Scientist: The target is diadenosine tetraphosphate (Ap4A) hydrolase from Micrococcales, possibly one domain of it.
Target sequence: MLVPERPRSGETDPAECWHCRPDPSTIWQDDLWQLRSGGLPTGLPFLGGFAPREHVLLEDAPLEVLAALGPLMQRISNAVKEVPGVARCHFGRWNDGSAHLHLHALARPAGMMRARGVNLAYWDDVLPPLEPELQAENIRLVAAAMAAGGGEDLTA
Starting binder, the first parent: LKEYKKFLRKYLDALREGPEDFSPDEVAAVMLEALRIIEENPEDPEVFKALDILRQIRRAHFGNSR
Structures and rankings here are all computed, not measured, so real binding may turn out differently. The first variant is Arg58Lys/Phe62Pro/Ser65Ile. In the parent, Arg58 on helix 3 hydrogen-bonds to the target's backbone at Pro41, Asp124 and Leu127, Phe62 packs on the target's Pro129, and Ser65 in the end loop hydrogen-bonds to the target's Asp124 and Asp125. What happens?

Colleague: It ranks far worse, so the parent stays. The model no longer places the binder with confidence, which leaves no new contacts to read. Proline tends to break helices, and isoleucine cannot replace serine's hydrogen bonds; either may contribute, but the three changes can't be separated.

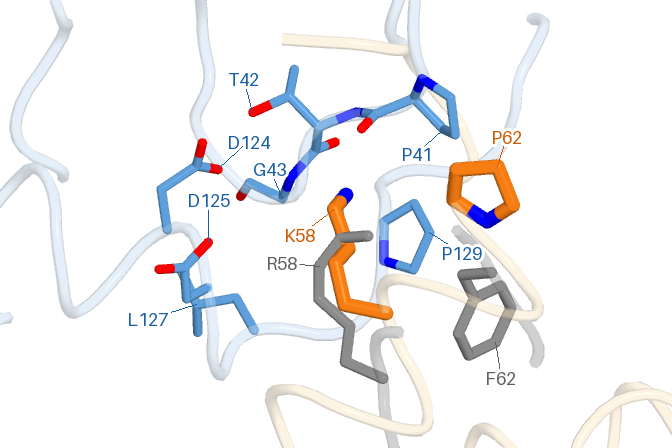
Arg58Lys and Phe62Pro laid onto the earlier design's pose, with old side chains gray, new ones orange and target residues, including Pro41, Asp124 and Pro129, blue. In every panel, a dashed line is a polar contact in that particular model; the text counts only contacts that most of the models share.

Scientist: Next, Glu39His alone. Glu39 sits on helix 2 against the target's Arg114.

Colleague: Far worse again, and the parent is unchanged. The predicted pose becomes unreliable. As this is a single substitution, the loss belongs to it: histidine gives up the negative charge that suits an arginine neighbour, which is a likely reason.

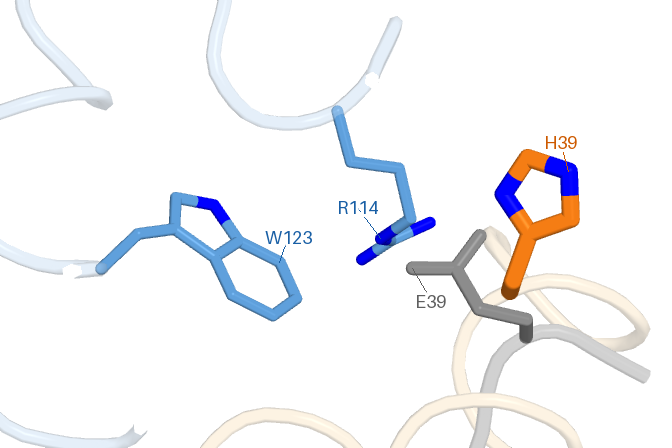
Glu39His near the target's Arg114 and Trp123.

Scientist: What about Ile38Thr/Lys49Glu/Asn64Pro? Ile38 and Lys49 have no steady contact with the target, while Asn64 only grazes its Leu40 and Pro41.

Colleague: This variant ranks better and becomes the parent. Thr38 now hydrogen-bonds to the target's Arg114, Glu49 still touches nothing, and Pro64 keeps the same light contact. Ser65 also packs on the target's Asp124. A polar side chain beside Arg114 plausibly helps, though the credit can't be divided among the three.

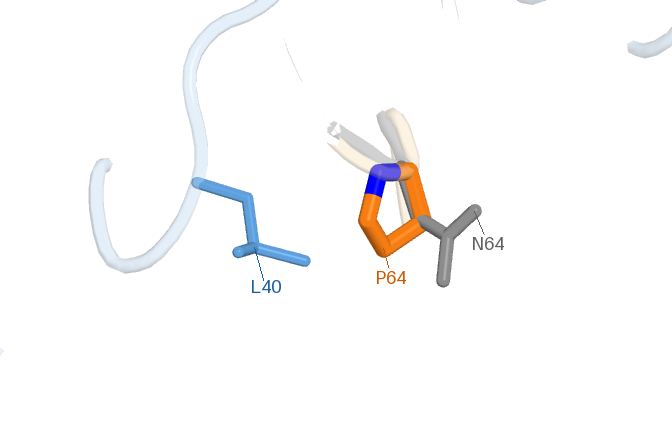
Asn64Pro beside the target's Leu40.

Scientist: Now Leu51Phe, on helix 3, where Leu51 packs on the target's Trp123.

Colleague: Worse, so Leu51 stays. Phe51 still packs on Trp123 and adds the target's Val126, and the binder's Arg66 gains a salt bridge with Asp124, but Arg58 loses its hydrogen bond to the Asp124 backbone. Phenylalanine's extra bulk may disturb the fit nearby.

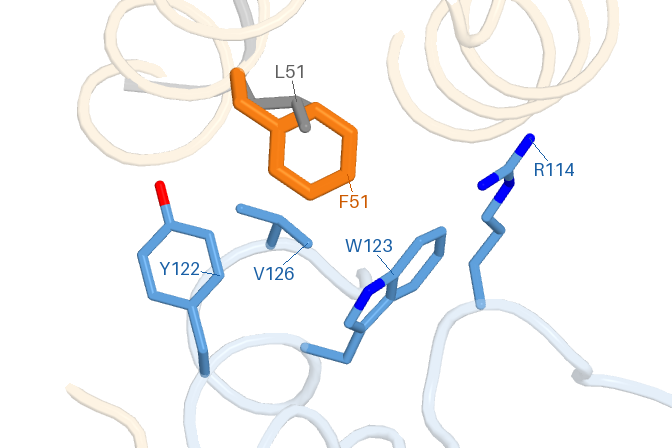
Leu51Phe among the target's Arg114, Tyr122, Trp123 and Val126.

Scientist: And Pro64Gln? Pro64 lies in the end loop, lightly touching the target's Leu40 and Pro41.

Colleague: That ranks worse; proline is kept. Gln64 has the same slight contact, but its neighbour Ser65 loses its packing on the target's Asp124 and its hydrogen bond to Asp125. Glutamine is more flexible than proline, so the loop may hold Ser65 less firmly.

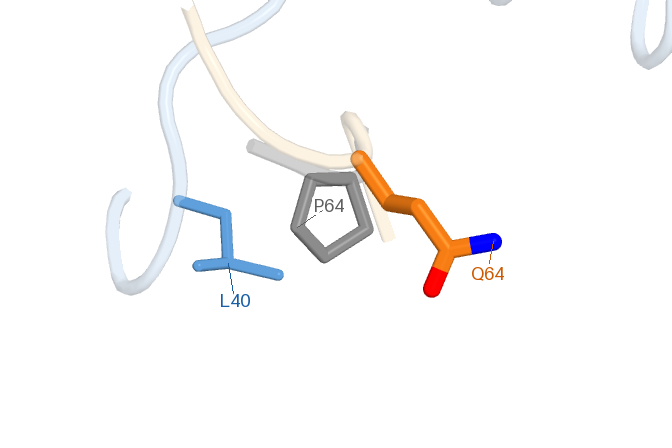
Pro64Gln beside the target's Leu40.

Scientist: Consider Asp25Glu/Leu51Thr/Arg55Trp. Asp25 sits near the target's Glu131, a like charge; Leu51 packs on Trp123; Arg55 packs on Asp125.

Colleague: Far worse, with no dependable pose, and the parent holds. Tryptophan lacks the positive charge that suits Asp125, and threonine offers less nonpolar surface to Trp123. Those are plausible costs, but the variant doesn't isolate them.

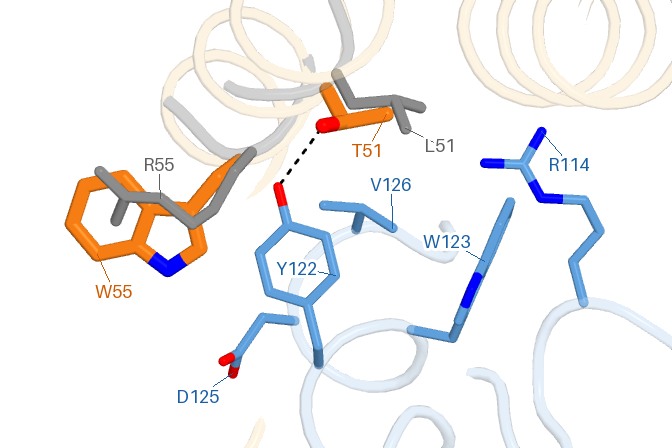
Leu51Thr and Arg55Trp near the target's Trp123, Asp125 and Val126.

Scientist: Glu39Leu/Asp52Glu/Pro64Leu comes next. Glu39 packs on the target's Arg114, Asp52 just reaches Tyr122, and Pro64 grazes Leu40 and Pro41.

Colleague: The result is far worse, again without a trustworthy pose, and nothing is carried forward. Leucine at 39 removes the negative charge near Arg114, as histidine did, so that is a reasonable suspect within the trio.

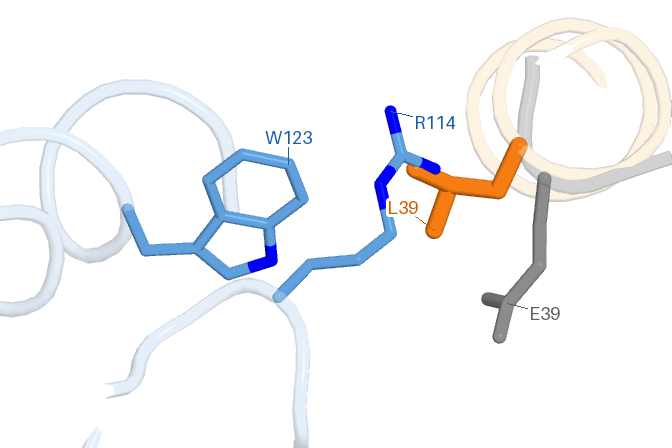
Glu39Leu laid onto the earlier design's pose, near the target's Arg114 and Trp123.

Scientist: How does Glu46Asp/Asp52Glu/His61Tyr do? All three are on helix 3; only Asp52 comes near the target, at Tyr122.

Colleague: It ranks better and is the new parent. None of the new residues makes a steady contact, and Arg58 even loses its hydrogen bond to the Asp124 backbone. The contacts don't explain the gain, which belongs to the three together.

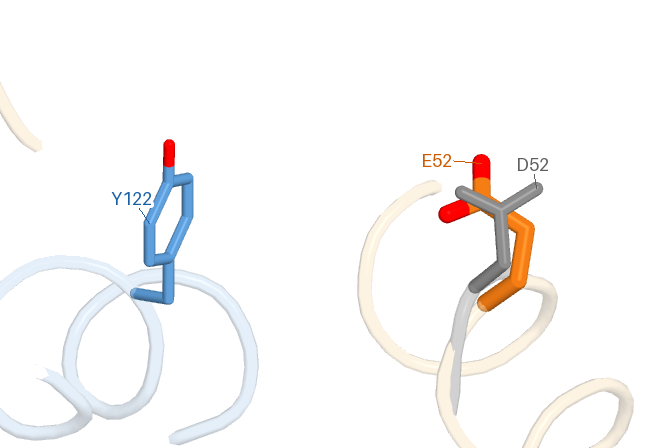
Asp52Glu near the target's Tyr122.

Scientist: Then Ala28Glu/Glu39Ala/Arg66Lys. Ala28 packs on the target's Pro128 and Glu39 on Arg114; Arg66 hydrogen-bonds to the Ala121 backbone and forms a salt bridge with Asp125.

Colleague: Far worse; the parent remains. Lys66 keeps those bonds and adds a salt bridge with Asp124. Glu28 still packs on Pro128 but puts a like charge close to the target's Glu131, and Ala39 scarcely meets Arg114. Unfavourable charge at 28 and lost charge at 39 may both matter, though the trio can't settle it.

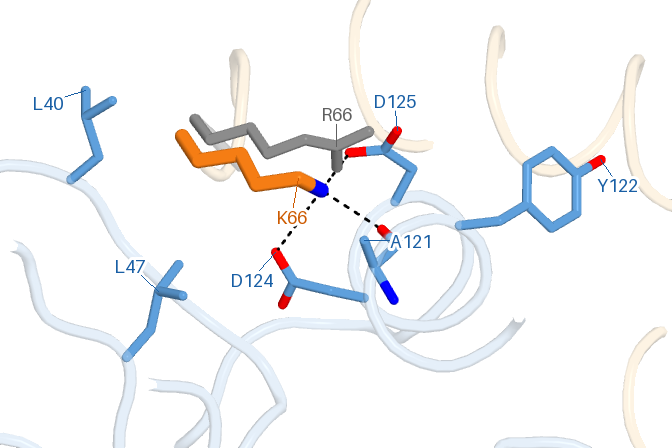
Arg66Lys near the target's Ala121, Tyr122, Asp124 and Asp125.

Scientist: Back to the loop with Pro64Val, where proline has its light contact with Leu40 and Pro41.

Colleague: It ranks about level, so the parent stays. Val64 touches the same two residues. Ser65 shifts its packing from the target's Asp124 to Thr42 and loses its hydrogen bond to Asp125, while Arg66 gains a salt bridge with Asp124. These gains and losses may roughly cancel.

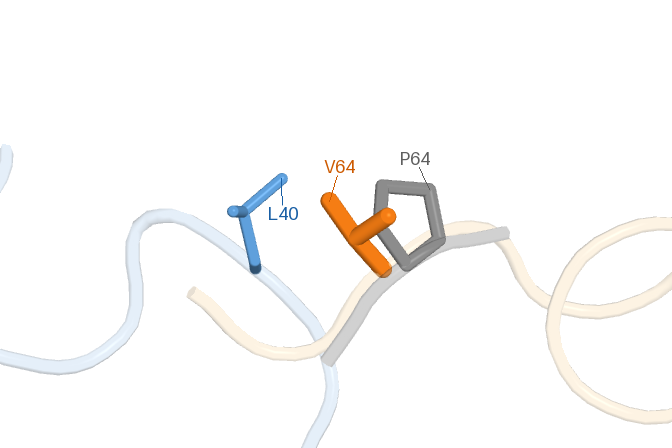
Pro64Val beside the target's Leu40.

Scientist: What of Thr38Glu/Arg58Val/Arg66Leu? Thr38 hydrogen-bonds to the target's Arg114, Arg58 to the backbone of Pro41 and Leu127, and Arg66 pairs with Asp125.

Colleague: Far worse, with the pose lost and the parent unchanged. Valine and leucine can make neither the hydrogen bonds nor the salt bridge of the two arginines, a likely cost, though no single change can be blamed.

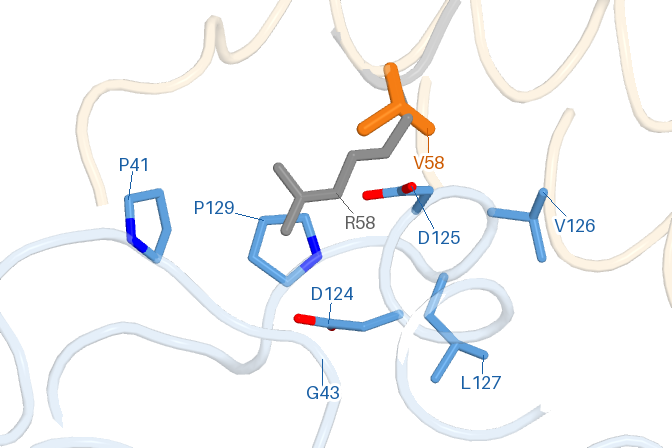
Arg58Val laid onto the earlier design's pose, near the target's Pro41, Asp125, Leu127 and Pro129.

Scientist: Asp21Asn is a single substitution in a loop, at a residue with no steady target contact.

Colleague: It ranks better and becomes the parent. Asn21 touches nothing either. Elsewhere, Arg66 now packs on the target's Tyr122, while Ser65 loses its hydrogen bond to Asp124. The substitution earns the gain, but the contacts don't show why.

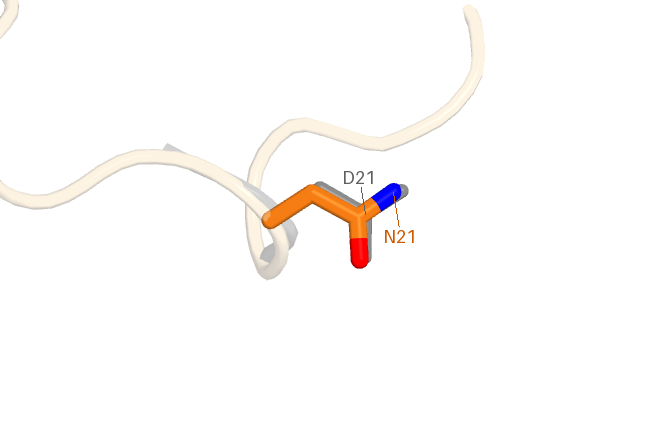
Asp21Asn, with no target residue close enough to be drawn.

Scientist: Next is Ala28Pro/Leu54Gln/Arg55Phe. Ala28 packs on the target's Pro128, Leu54 on Val126, and Arg55 forms a salt bridge with Asp125.

Colleague: Far worse, and no pose can be relied on; the parent stands. Proline within a helix, a polar group against Val126 and a lost charge beside Asp125 are each plausible faults, but they arrive together.

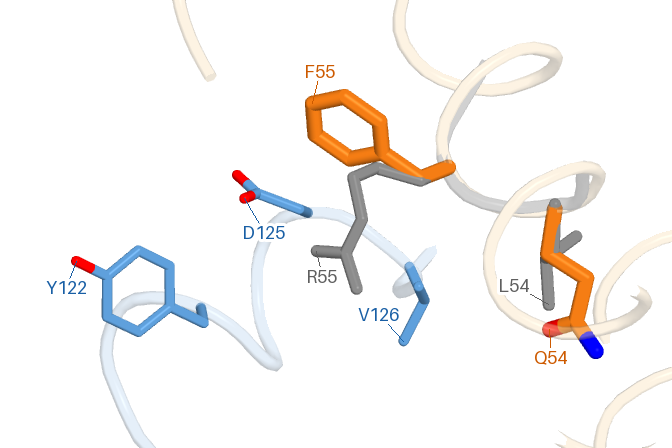
Leu54Gln and Arg55Phe laid onto the earlier design's pose, near the target's Tyr122, Asp125 and Val126.

Scientist: And Leu32Met/Leu35Phe/Ser65Lys? Leu32 packs on the target's Pro128, Leu35 on Trp123 and Val126, and Ser65 hydrogen-bonds to Asp125.

Colleague: This one is far worse too, its pose uncertain, so the parent is kept. Phenylalanine is bulkier than leucine and may crowd the site, but the blame is shared among three substitutions.

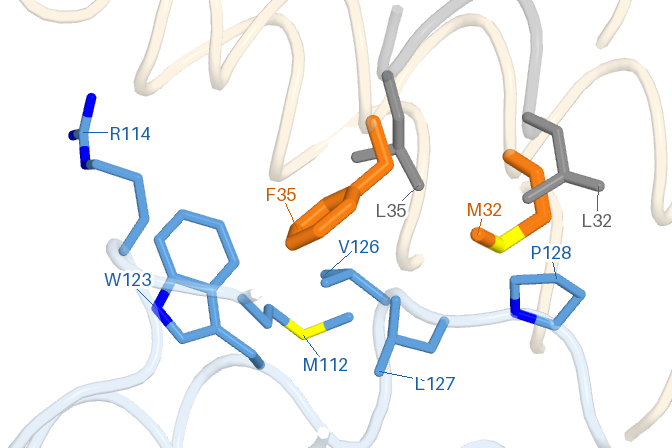
Leu32Met and Leu35Phe near the target's Arg114, Trp123, Val126 and Pro128.

Scientist: Met31Trp, alone, on helix 2. Met31 packs on the target's Val126, Leu127 and Pro128.

Colleague: Far worse, and the parent keeps Met31. The model loses confidence in the pose. Tryptophan is much larger and more rigid than methionine, so it probably doesn't fit here.

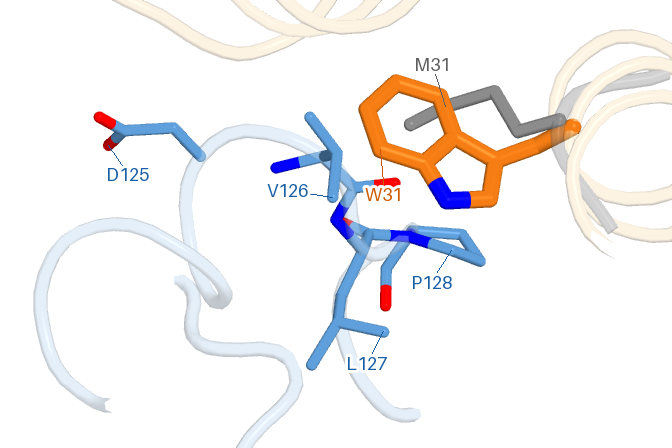
Met31Trp laid onto the earlier design's pose, near the target's Val126, Leu127 and Pro128.

Scientist: Now Asp25Arg/Leu51Tyr/Pro64Trp. Asp25 faces the like charge of Glu131, Leu51 packs on Trp123, and Pro64 grazes Leu40 and Pro41.

Colleague: It ranks far worse; no change to the parent. Arg25 finds no steady contact, Tyr51 still packs on Trp123, and Trp64 touches only lightly. Leu35 and Thr38 both lose their hydrogen bonds to the target's Arg114. Added bulk may push helix 2 off its best fit, but which residue does so is unclear.

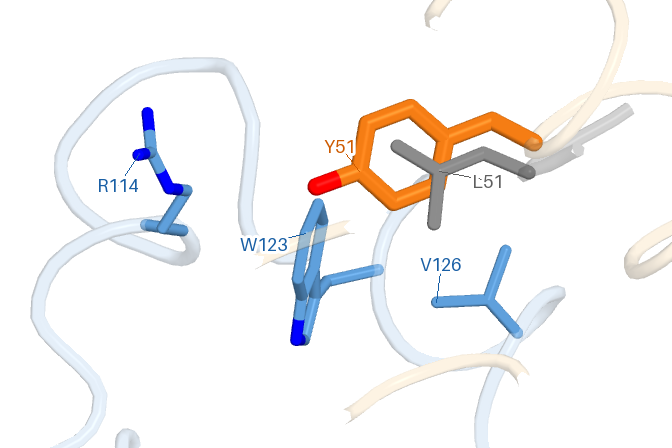
Leu51Tyr near the target's Arg114, Trp123 and Val126.

Scientist: Asn21Asp/Thr38Ile/Asp46Glu puts back three starting residues. Only Thr38 touches the target, hydrogen-bonding to Arg114.

Colleague: Far worse, so all three stay as they are in the parent. Ile38 packs on Arg114 but can't hydrogen-bond through its side chain, and Leu35's backbone loses its own hydrogen bond there. Lost polarity at 38 is a likely part of it, alongside the return of Asp21.

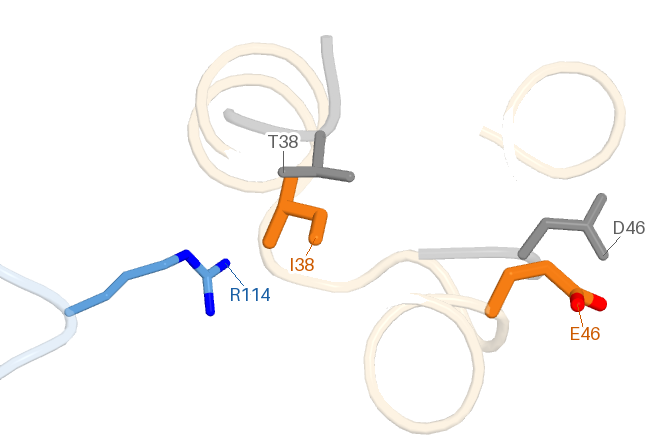
Thr38Ile and Asp46Glu, with the target's Arg114.

Scientist: Then Met31Gly/Arg58Lys/Arg66Asn. Met31 packs on Val126, Leu127 and Pro128; Arg58 hydrogen-bonds to the backbone of Pro41 and Leu127; Arg66 pairs with Asp125.

Colleague: Far worse, with no credible pose, and the parent holds. Glycine has no side chain to cover the nonpolar patch, and asparagine has no charge for Asp125. Either could hurt; the variant doesn't say which does.

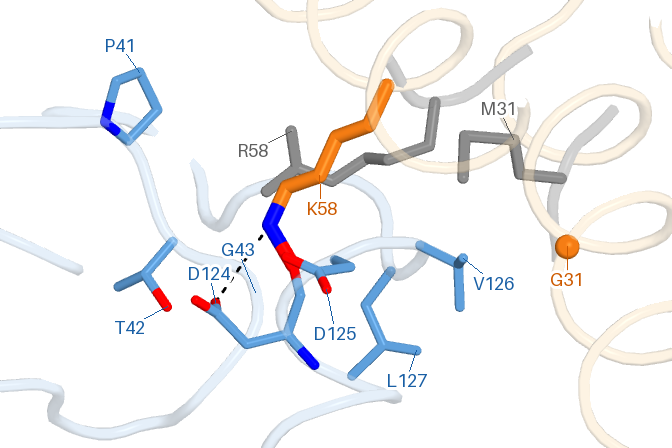
Met31Gly and Arg58Lys near the target's Pro41, Asp124, Val126 and Leu127.

Scientist: And Leu32Met by itself, with Leu32 packing on the target's Pro128?

Colleague: Worse; leucine stays. Met32 still packs on Pro128, but Arg66 no longer packs on Tyr122. Methionine's greater flexibility may make for a looser fit.

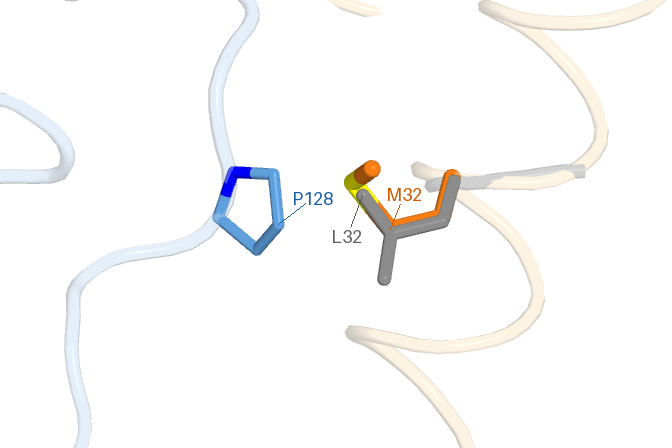
Leu32Met against the target's Pro128.

Scientist: Which design is best overall?

Colleague: The Asp21Asn variant, which also carries the two earlier sets of three substitutions. It ranks far better than the start, with a confident predicted interface.
Final binder: LKEYKKFLRKYLDALREGPENFSPDEVAAVMLEALRITEENPEDPDVFEALEILRQIRRAYFGPSR

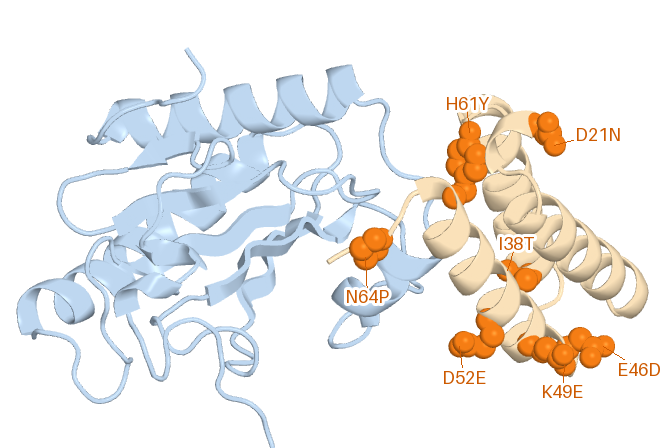
The whole final complex, target pale blue and binder pale orange, with side chains that differ from the start as orange spheres.

Scientist: So what does this target want from a binder?

Colleague: The predictions favor a nonpolar core of well-judged size. Ala28, Met31 and Leu32 cover the target's Pro128, Leu35 and Leu51 pack on Trp123, Leu54 meets Val126, and Phe62 meets Pro129. Tested alone, Met31Trp is far worse, while Leu51Phe and Leu32Met are worse, so keeping a contact isn't enough: shape counts too.

Around that core, charge and polarity should match. Near the target's Arg114, the predictions favor glutamate at 39, where histidine alone is far worse, and probably threonine at 38. Arg55 and Arg66 suit Asp125, and Arg58 reaches the backbone of Pro41 and Leu127. Every replacement of these arginines ranks far worse, but always in company, so their individual worth remains unproven. Even Lys66, which keeps its bonds, comes in a poor trio.

In the end loop, proline or valine at 64 looks preferable to glutamine, and Ser65 is best left alone, though its replacements were never tested singly. Avoid oversized side chains in the core, and be wary of proline in the helices or more negative charge near Glu131; those last two cautions rest on combined changes. Finally, look beyond the interface: Asn21 helps in the predictions without touching the target.